Editing a nanobody against a DinB family protein

The target was a DinB family protein from Bacillaceae, with the sequence: MGELLEHIAIICEADWRIANEATQEEMETFYANVSYKTIKSIENGLMTNFHSLKNNYMKLSDTELLSRTTSYWGVTYTRYEWLLEILAHVYHHRGQLHAMLVHCYNQDPKILMFE

The starting nanobody, numbered sequentially rather than by an antibody scheme, was: QVQLVESGGGLVQAGGSLRLSCAVSGRTSYLDFTGWFRQAPGKEREFVAGIDLLLGNTYVADSAKGRFTISRDNAKNSVYLQMDSLKPEDTALYYCAAVSGFFPSSYEHPRMYMYWGQGTQVTVSS

In silico complex, binder last:
Amino acid sequence: MGELLEHIAIICEADWRIANEATQEEMETFYANVSYKTIKSIENGLMTNFHSLKNNYMKLSDTELLSRTTSYWGVTYTRYEWLLEILAHVYHHRGQLHAMLVHCYNQDPKILMFE
Amino acid sequence: QVQLVESGGGLVQAGGSLRLSCAVSGRTSYLDFTGWFRQAPGKEREFVAGIDLLLGNTYVADSAKGRFTISRDNAKNSVYLQMDSLKPEDTALYYCAAVSGFFPSSYEHPRMYMYWGQGTQVTVSS
Repeated sequence: MGELLEHIAIICEADWRIANEATQEEMETFYANVSYKTIKSIENGLMTNFHSLKNNYMKLSDTELLSRTTSYWGVTYTRYEWLLEILAHVYHHRGQLHAMLVHCYNQDPKILMFE
Repeated sequence: QVQLVESGGGLVQAGGSLRLSCAVSGRTSYLDFTGWFRQAPGKEREFVAGIDLLLGNTYVADSAKGRFTISRDNAKNSVYLQMDSLKPEDTALYYCAAVSGFFPSSYEHPRMYMYWGQGTQVTVSS
């Protein structure tokens, strides 16, 4: 649970870096150094990273949004297409979190009933 | 941070079956996707099958559809590749791979994957 929540908190920043041509080595360093130690820090990280992603995209001109960048594994998309991939990634993990909460509630409702 | 250890390879006659295992350990909370790749001598690594680590969606390469099945056991942190109706062209070194930054359109790209096992040999004789 906490490990999945921590991962969701970093997605917007990690995927933004990939879409802006971070190398594999840079991404390995990013993942090695990121850590959220409490539920509060996970919540703050999620909000901060989501707002940062939004602000970064709001600053792009239409020309920049249609310009192309290449991931460290060699896939090239426009910055707009990268945004769609990032949103798909976030929704994938949103579904994972929902399934985990439903599973915990349905199998042990006393744990989740009063939270 | 993440270690992958494959097992289950071997020599088998055409039409036979093998089950490959990939034991995953370390900092696994960031992993989105685990997949199997294979590499025949003189060829590039190619995607075989992959699985989403929570929702269980599976992806199987066209060359393996109907013959190979990927599954997972979250309690053992293991991913399995069941290979049935094996053909000589399935002969290869089979690698388990994992990634945190899974993009749904890119699961077949070996360079997307950050963590790799050392491989297990599968040899299919005629």

Every structure described here, and every gain, loss or lack of change, was computed rather than measured.

The first variant made two edits in the binder's CDR3, S100Y/M112L. The starting design could not be placed reliably on the target, so Ser100 and Met112 had no contacts to assign. Predicted affinity rose, and the variant became the incumbent, the design on which further edits were made. Tyr100 lay against target Tyr31, while Leu112 rested on target Trp73 and made a backbone hydrogen bond to target Tyr72. Packing against these aromatic residues may have settled the loop, though neither edit was tested alone.

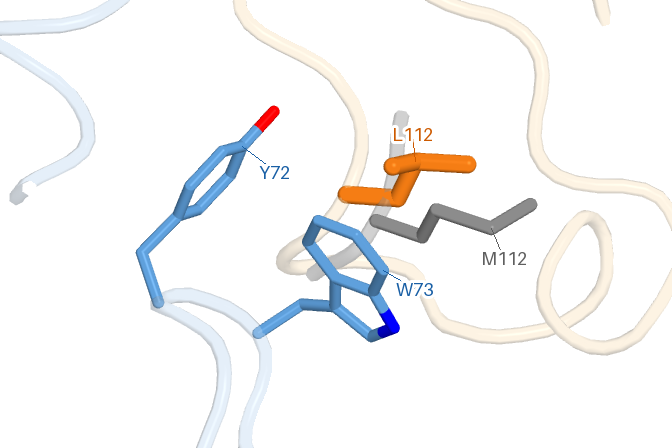
The M112L edit, with the old side chain in gray, the new one in orange, and target Tyr72 and Trp73 in blue. Each close-up shows one of several predicted models, with close polar atoms joined by dashes; some don't hold up in repeat predictions, and the text doesn't count them.

S29R/S106H replaced two binder serines. Ser29, in CDR1, had no stable contact, while Ser106, in CDR3, touched and hydrogen-bonded to target Trp73. The variant ranked better, and both edits were kept. Arg29 formed a salt bridge with target Glu6. His106 retained the Trp73 contacts, added a hydrogen bond to target Tyr77, and packed against target Val75, Tyr77 and Trp82. A complementary charge and a polar ring in an aromatic patch could each have helped, even as binder Tyr115 lost its contacts with target Glu28.

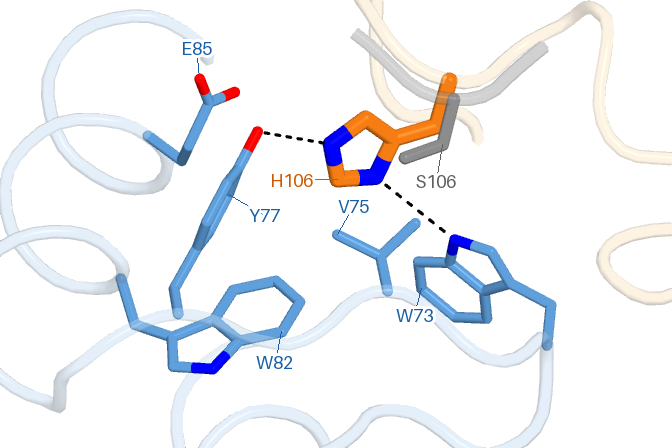
S106H beside target Trp73, Val75, Tyr77, Trp82 and Glu85.

H109Y changed a CDR3 histidine that rested on target Trp73 and Val75. Predicted affinity stayed about level, and the incumbent was retained. Tyr109 touched the same residues, while binder Phe103 lost contact with target Ile18. Either ring seemed adequate here, and the larger one found no new partner.

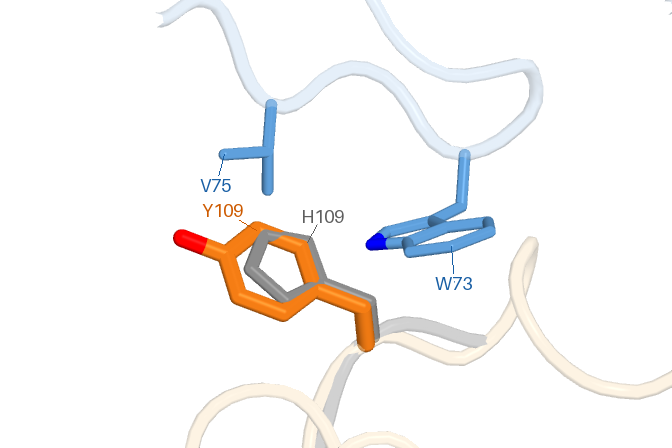
H109Y with target Trp73 and Val75.

Next came L54F/F102V. In CDR2, Leu54 lay against target Glu3, Leu4 and His7, and in CDR3, Phe102 made a backbone hydrogen bond to target His89. This variant scored above the incumbent and replaced it. Phe54 kept the leucine's contacts and extended to target His93 and Gln96, while Val102 preserved the backbone bond, which needs no aromatic side chain. Binder Arg29 and Phe103 gained contacts with target Glu3 and Ile86, respectively, and binder Ser105 lost a hydrogen bond to target Glu85. A broad ring spanning two helical stretches is a plausible source of the gain, but the valine may have contributed.

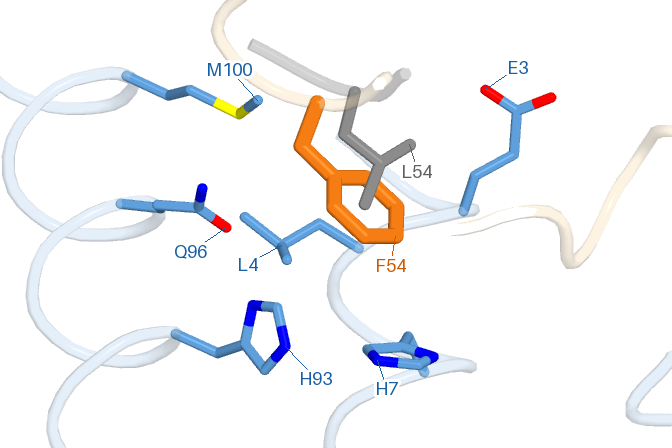
L54F among target Glu3, Leu4, His7, His93, Gln96 and Met100.

G101S added a side chain to a CDR3 glycine that only grazed target His7 and Tyr31. The edit was predicted to be helpful and was carried forward. Ser101 packed against target Tyr31, and binder Tyr113 gained a backbone hydrogen bond to target Gln24. Serine may have filled a small gap while making the loop less flexible.

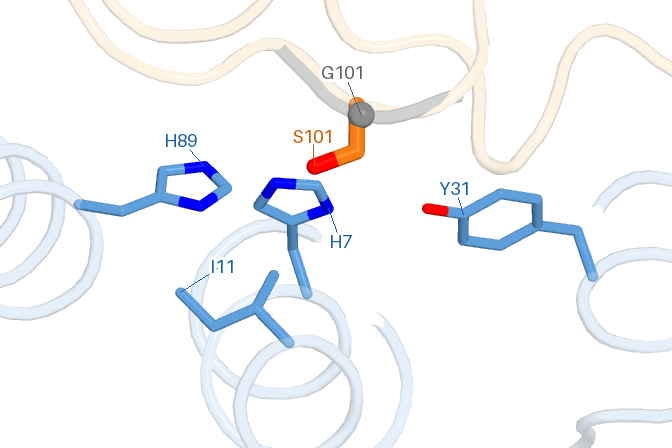
G101S with target His7, Ile11, Tyr31 and His89.

V99A shortened a CDR3 valine that made only light contact with target Tyr72. Predicted affinity fell, so Val99 stayed. Ala99 had no lasting contact with the target. Binder Arg27 lost its hydrogen bond to the backbone of target Ala32, and binder Tyr113 lost its bond to target Gln24, although binder Ser105 regained its bond to target Glu85. These scattered changes suggest that the valine helped support the shape of the loops.

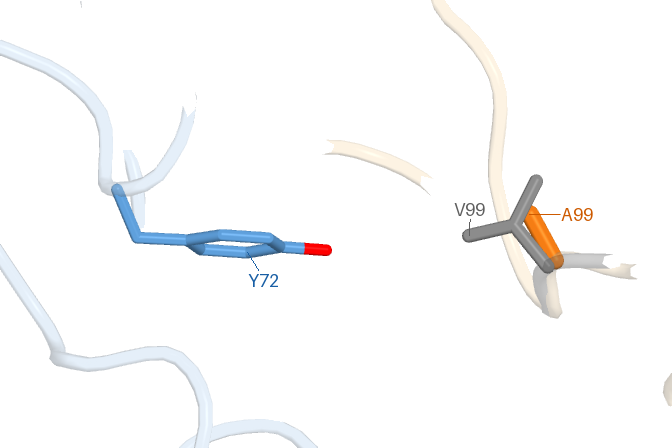
V99A near target Tyr72.

Y100N/V102L altered the CDR3 tyrosine lying on target Tyr31 and the valine whose backbone bonded to target His89. The variant ranked worse and was dropped. Both new residues kept those contacts, but binder Phe103 came away from target His89 and binder Met114 from target Gln24. Binder Tyr115 also lost its hydrogen bond to target Glu28, which had returned in the incumbent. A small polar asparagine may cover Tyr31 poorly, or the longer leucine may have disturbed the loop.

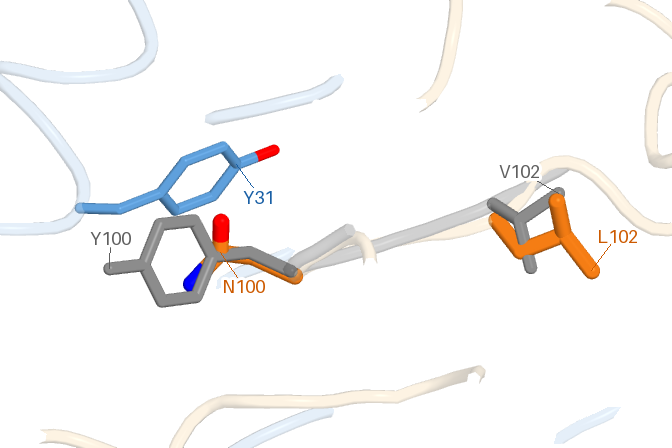
Y100N/V102L with target Tyr31.

Y100L changed that same binder tyrosine, the partner of target Tyr31, on its own. The edit was predicted to be harmless but brought no gain, and it was not kept. Leu100 still lay on Tyr31, suggesting that a sizeable nonpolar surface sufficed without a ring. The hydrogen bonds from binder Tyr113 to target Gln24 and from binder Tyr115 to target Glu28 disappeared here too, so their loss alone probably did not explain the two preceding declines.

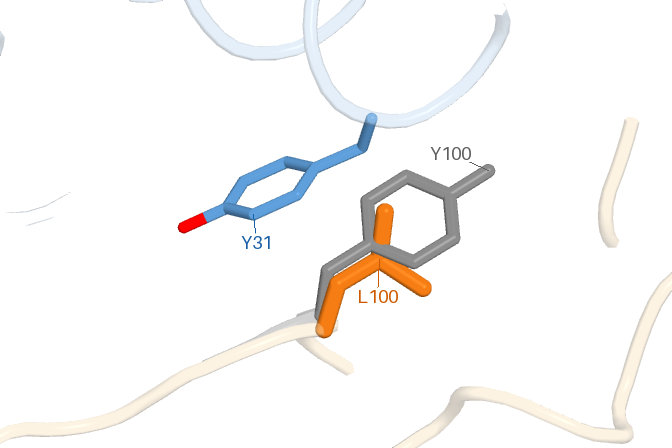
Y100L beside target Tyr31.

F54Y/F103W enlarged two binder rings. Phe54 touched target Glu3, Leu4, His7 and His93, while Phe103, in CDR3, sat among target Asp15, Ile18, Trp73, Trp82, Glu85, Ile86 and His89. The variant scored about level with the incumbent, which stayed in place. Both new rings kept these partners, and Tyr54 also reached target Gln96. Hydrogen bonds appeared elsewhere, while binder Asp32 lost contact with target His7. Both sites seemed to accept a larger aromatic residue, with no net benefit from the pair.

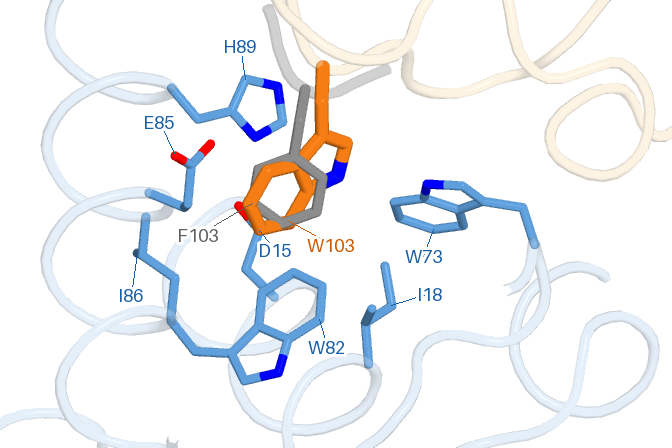
F103W among target Asp15, Ile18, Trp73, Trp82, Glu85, Ile86 and His89.

L55S/L112M replaced Leu55, which lay on target Gln96 and Met100 from CDR2, and restored the original methionine where binder Leu112 met target Tyr72 and Trp73. Predicted affinity fell sharply, and neither edit was kept. Met112 made the same contacts as the leucine, but Ser55 no longer reached Met100. Binder Arg27, Phe103 and Tyr113 also lost contacts, although binder Asp52 gained a hydrogen bond to target His92. Lost hydrophobic packing against Met100 is a likely cause, though a cost at position 112 cannot be excluded.

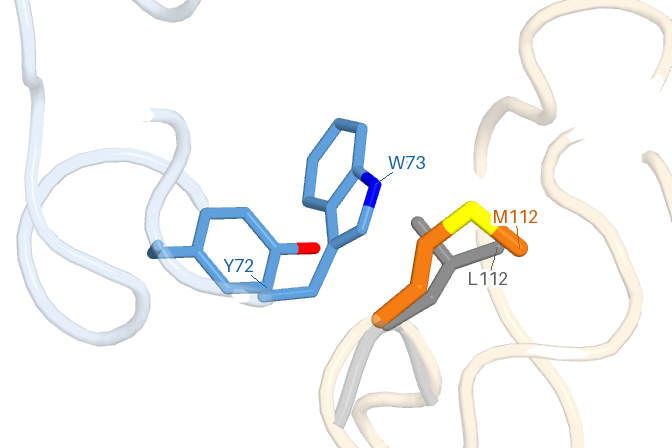
L112M with target Tyr72 and Trp73.

L55N/Y115N again changed the binder leucine on target Gln96 and Met100, together with the CDR3 tyrosine that touched and hydrogen-bonded to target Glu28. The variant ranked far worse and was discarded. Asn55 kept Gln96 but lost Met100, and Asn115 made no stable contact. The changes elsewhere matched those of L55S/L112M. Two polar replacements had now given the same pattern, pointing to a need for a hydrophobic residue at binder position 55, although each came with a second edit.

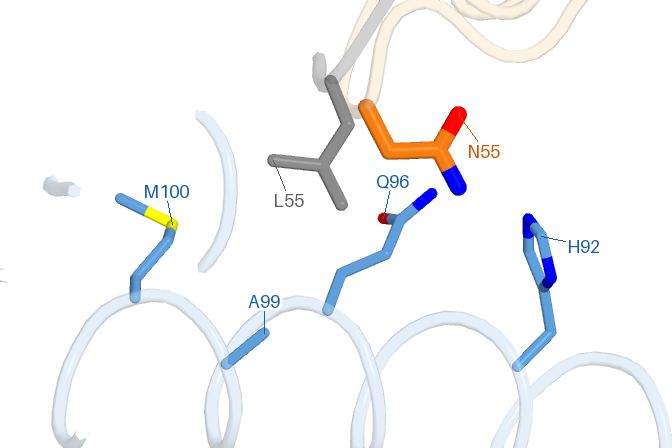
L55N near target His92, Gln96, Ala99 and Met100.

R29Y/D52F exchanged two charged binder residues for aromatic ones. Arg29 by then formed salt bridges with target Glu3 and Glu6, and Asp52, in CDR2, hydrogen-bonded to target Gln96. The variant scored far below the incumbent and was set aside. Tyr29 touched both glutamates and hydrogen-bonded to Glu6 but could not pair with their charges, and Phe52 found no steady partner. Binder Phe54, Leu55 and Ser101 lost contact with target His93, Met100 and Tyr31, respectively. Lost charge pairing, disruption by the bulky Phe52, or both could account for the drop.

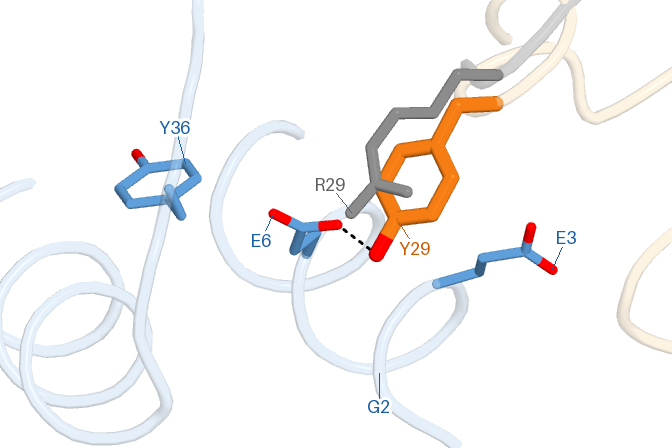
R29Y with target Gly2, Glu3, Glu6 and Tyr36.

Y30G removed a CDR1 side chain that rested on target Glu6. Predicted affinity rose, making this variant the incumbent. Gly30 had no stable target contact, and the only addition was a backbone hydrogen bond from binder Arg111 to target Gln24. The contacts do not readily explain the result. Glycine may have eased crowding or allowed CDR1 a more favorable shape.

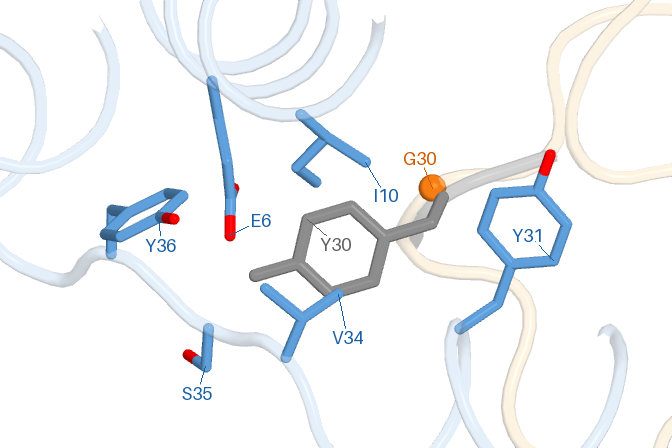
Y30G near target Glu6, Ile10, Tyr31, Val34, Ser35 and Tyr36.

R27F/Y113S edited CDR1 and CDR3 together. Arg27 touched target Ala32 and hydrogen-bonded to its backbone, while Tyr113 made a backbone hydrogen bond to target Gln24. The pair was predicted to be very harmful and was rejected. Neither new residue held a contact, and binder Arg111 lost its bond to Gln24 as well. A phenylalanine side chain cannot donate arginine's hydrogen bond, and the tyrosine ring may have braced CDR3, but the two effects were not separated.

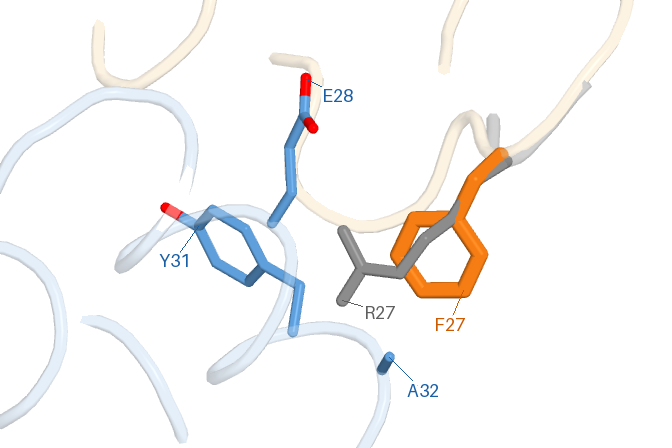
R27F with target Glu28, Tyr31 and Ala32, the old binder superimposed on the new pose.

Y59F took the hydroxyl from a CDR2 tyrosine that just brushed target His92. The ranking hardly moved, and the incumbent stood. Phe59 made no lasting contact, which suggests that the hydroxyl contributed little at this edge of the interface.

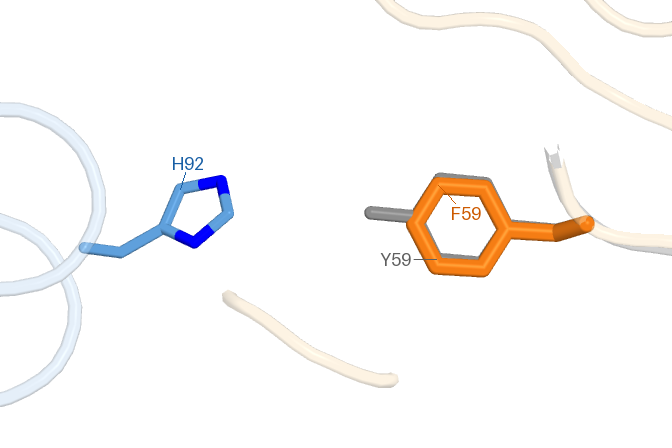
Y59F near target His92.

S101R/L112F enlarged two CDR3 side chains. In the incumbent, Ser101 lay on target Tyr31 and also hydrogen-bonded to target His89, while Leu112 still met target Tyr72 and Trp73. Predicted affinity fell steeply, and the edits were dropped. Phe112 kept the leucine's contacts, but Arg101 lost the serine's and only skimmed target His7 and His89. Binder Arg111 lost its bond to target Gln24, and binder Tyr115 came away from target Glu28. Arginine was probably too large for the space, though Phe112 may have added strain.

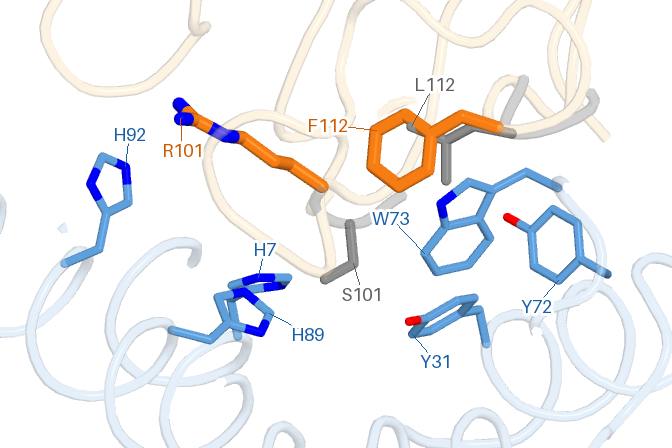
S101R/L112F with target His7, Tyr31, Tyr72, Trp73, His89 and His92.

Y115H changed the CDR3 tyrosine that packed against and hydrogen-bonded to target Glu28. The edit was predicted to be neutral and was not adopted. His115 made only glancing contact with Glu28, and binder Arg111 lost its bond to target Gln24. Both interactions therefore looked dispensable, which adds to the suspicion that position 55 drove the fall with L55N/Y115N.

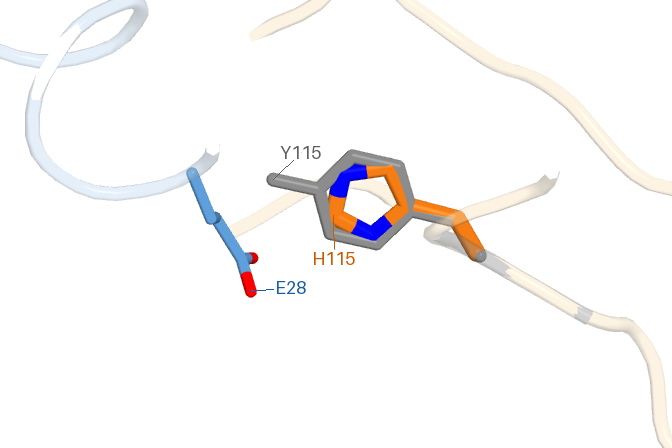
Y115H beside target Glu28.

The best design overall was the incumbent established by Y30G, carrying S29R/Y30G/L54F/S100Y/G101S/F102V/S106H/M112L. It ranked far better than the start and had a confidently predicted interface.

Its sequence was: QVQLVESGGGLVQAGGSLRLSCAVSGRTRGLDFTGWFRQAPGKEREFVAGIDLFLGNTYVADSAKGRFTISRDNAKNSVYLQMDSLKPEDTALYYCAAVYSVFPSHYEHPRLYMYWGQGTQVTVSS

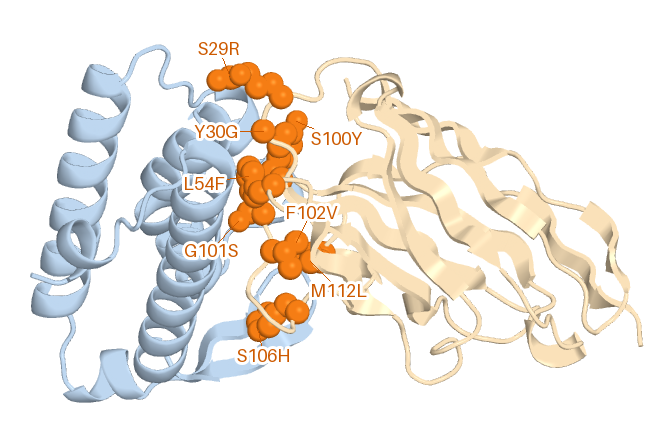
The whole final complex, with the target in pale blue, the binder in pale orange, and side chains that differ from the start as orange spheres.

Against this target, the predictions favored a CDR3 that covers the aromatic surface around target Trp73 and Trp82. In the binder, that meant an aromatic residue at 103, a hydrogen-bonding histidine at 106, histidine or tyrosine at 109, and leucine at 112. Beside target Tyr31, they favored tyrosine or leucine at binder position 100 and a small serine at 101, with the backbone of binder Val102 bonded to target His89. In CDR2, they favored an aromatic ring at 54, a hydrophobic residue at 55 against target Met100, and Asp52 bonded to target Gln96. In CDR1, they favored a positive charge at 29 facing target Glu3 and Glu6, a hydrogen-bond donor at 27 for the backbone of target Ala32, and glycine over tyrosine at 30.

The predictions argued against trimming binder Val99 to alanine. With less certainty, because the edits came in pairs, they also argued against small polar residues at binder positions 55, 100 and 113, bulky ones at 52 and 101, and removing the arginines at 27 and 29. Larger rings at 54, 103 and 109 were tolerated but added no predicted affinity.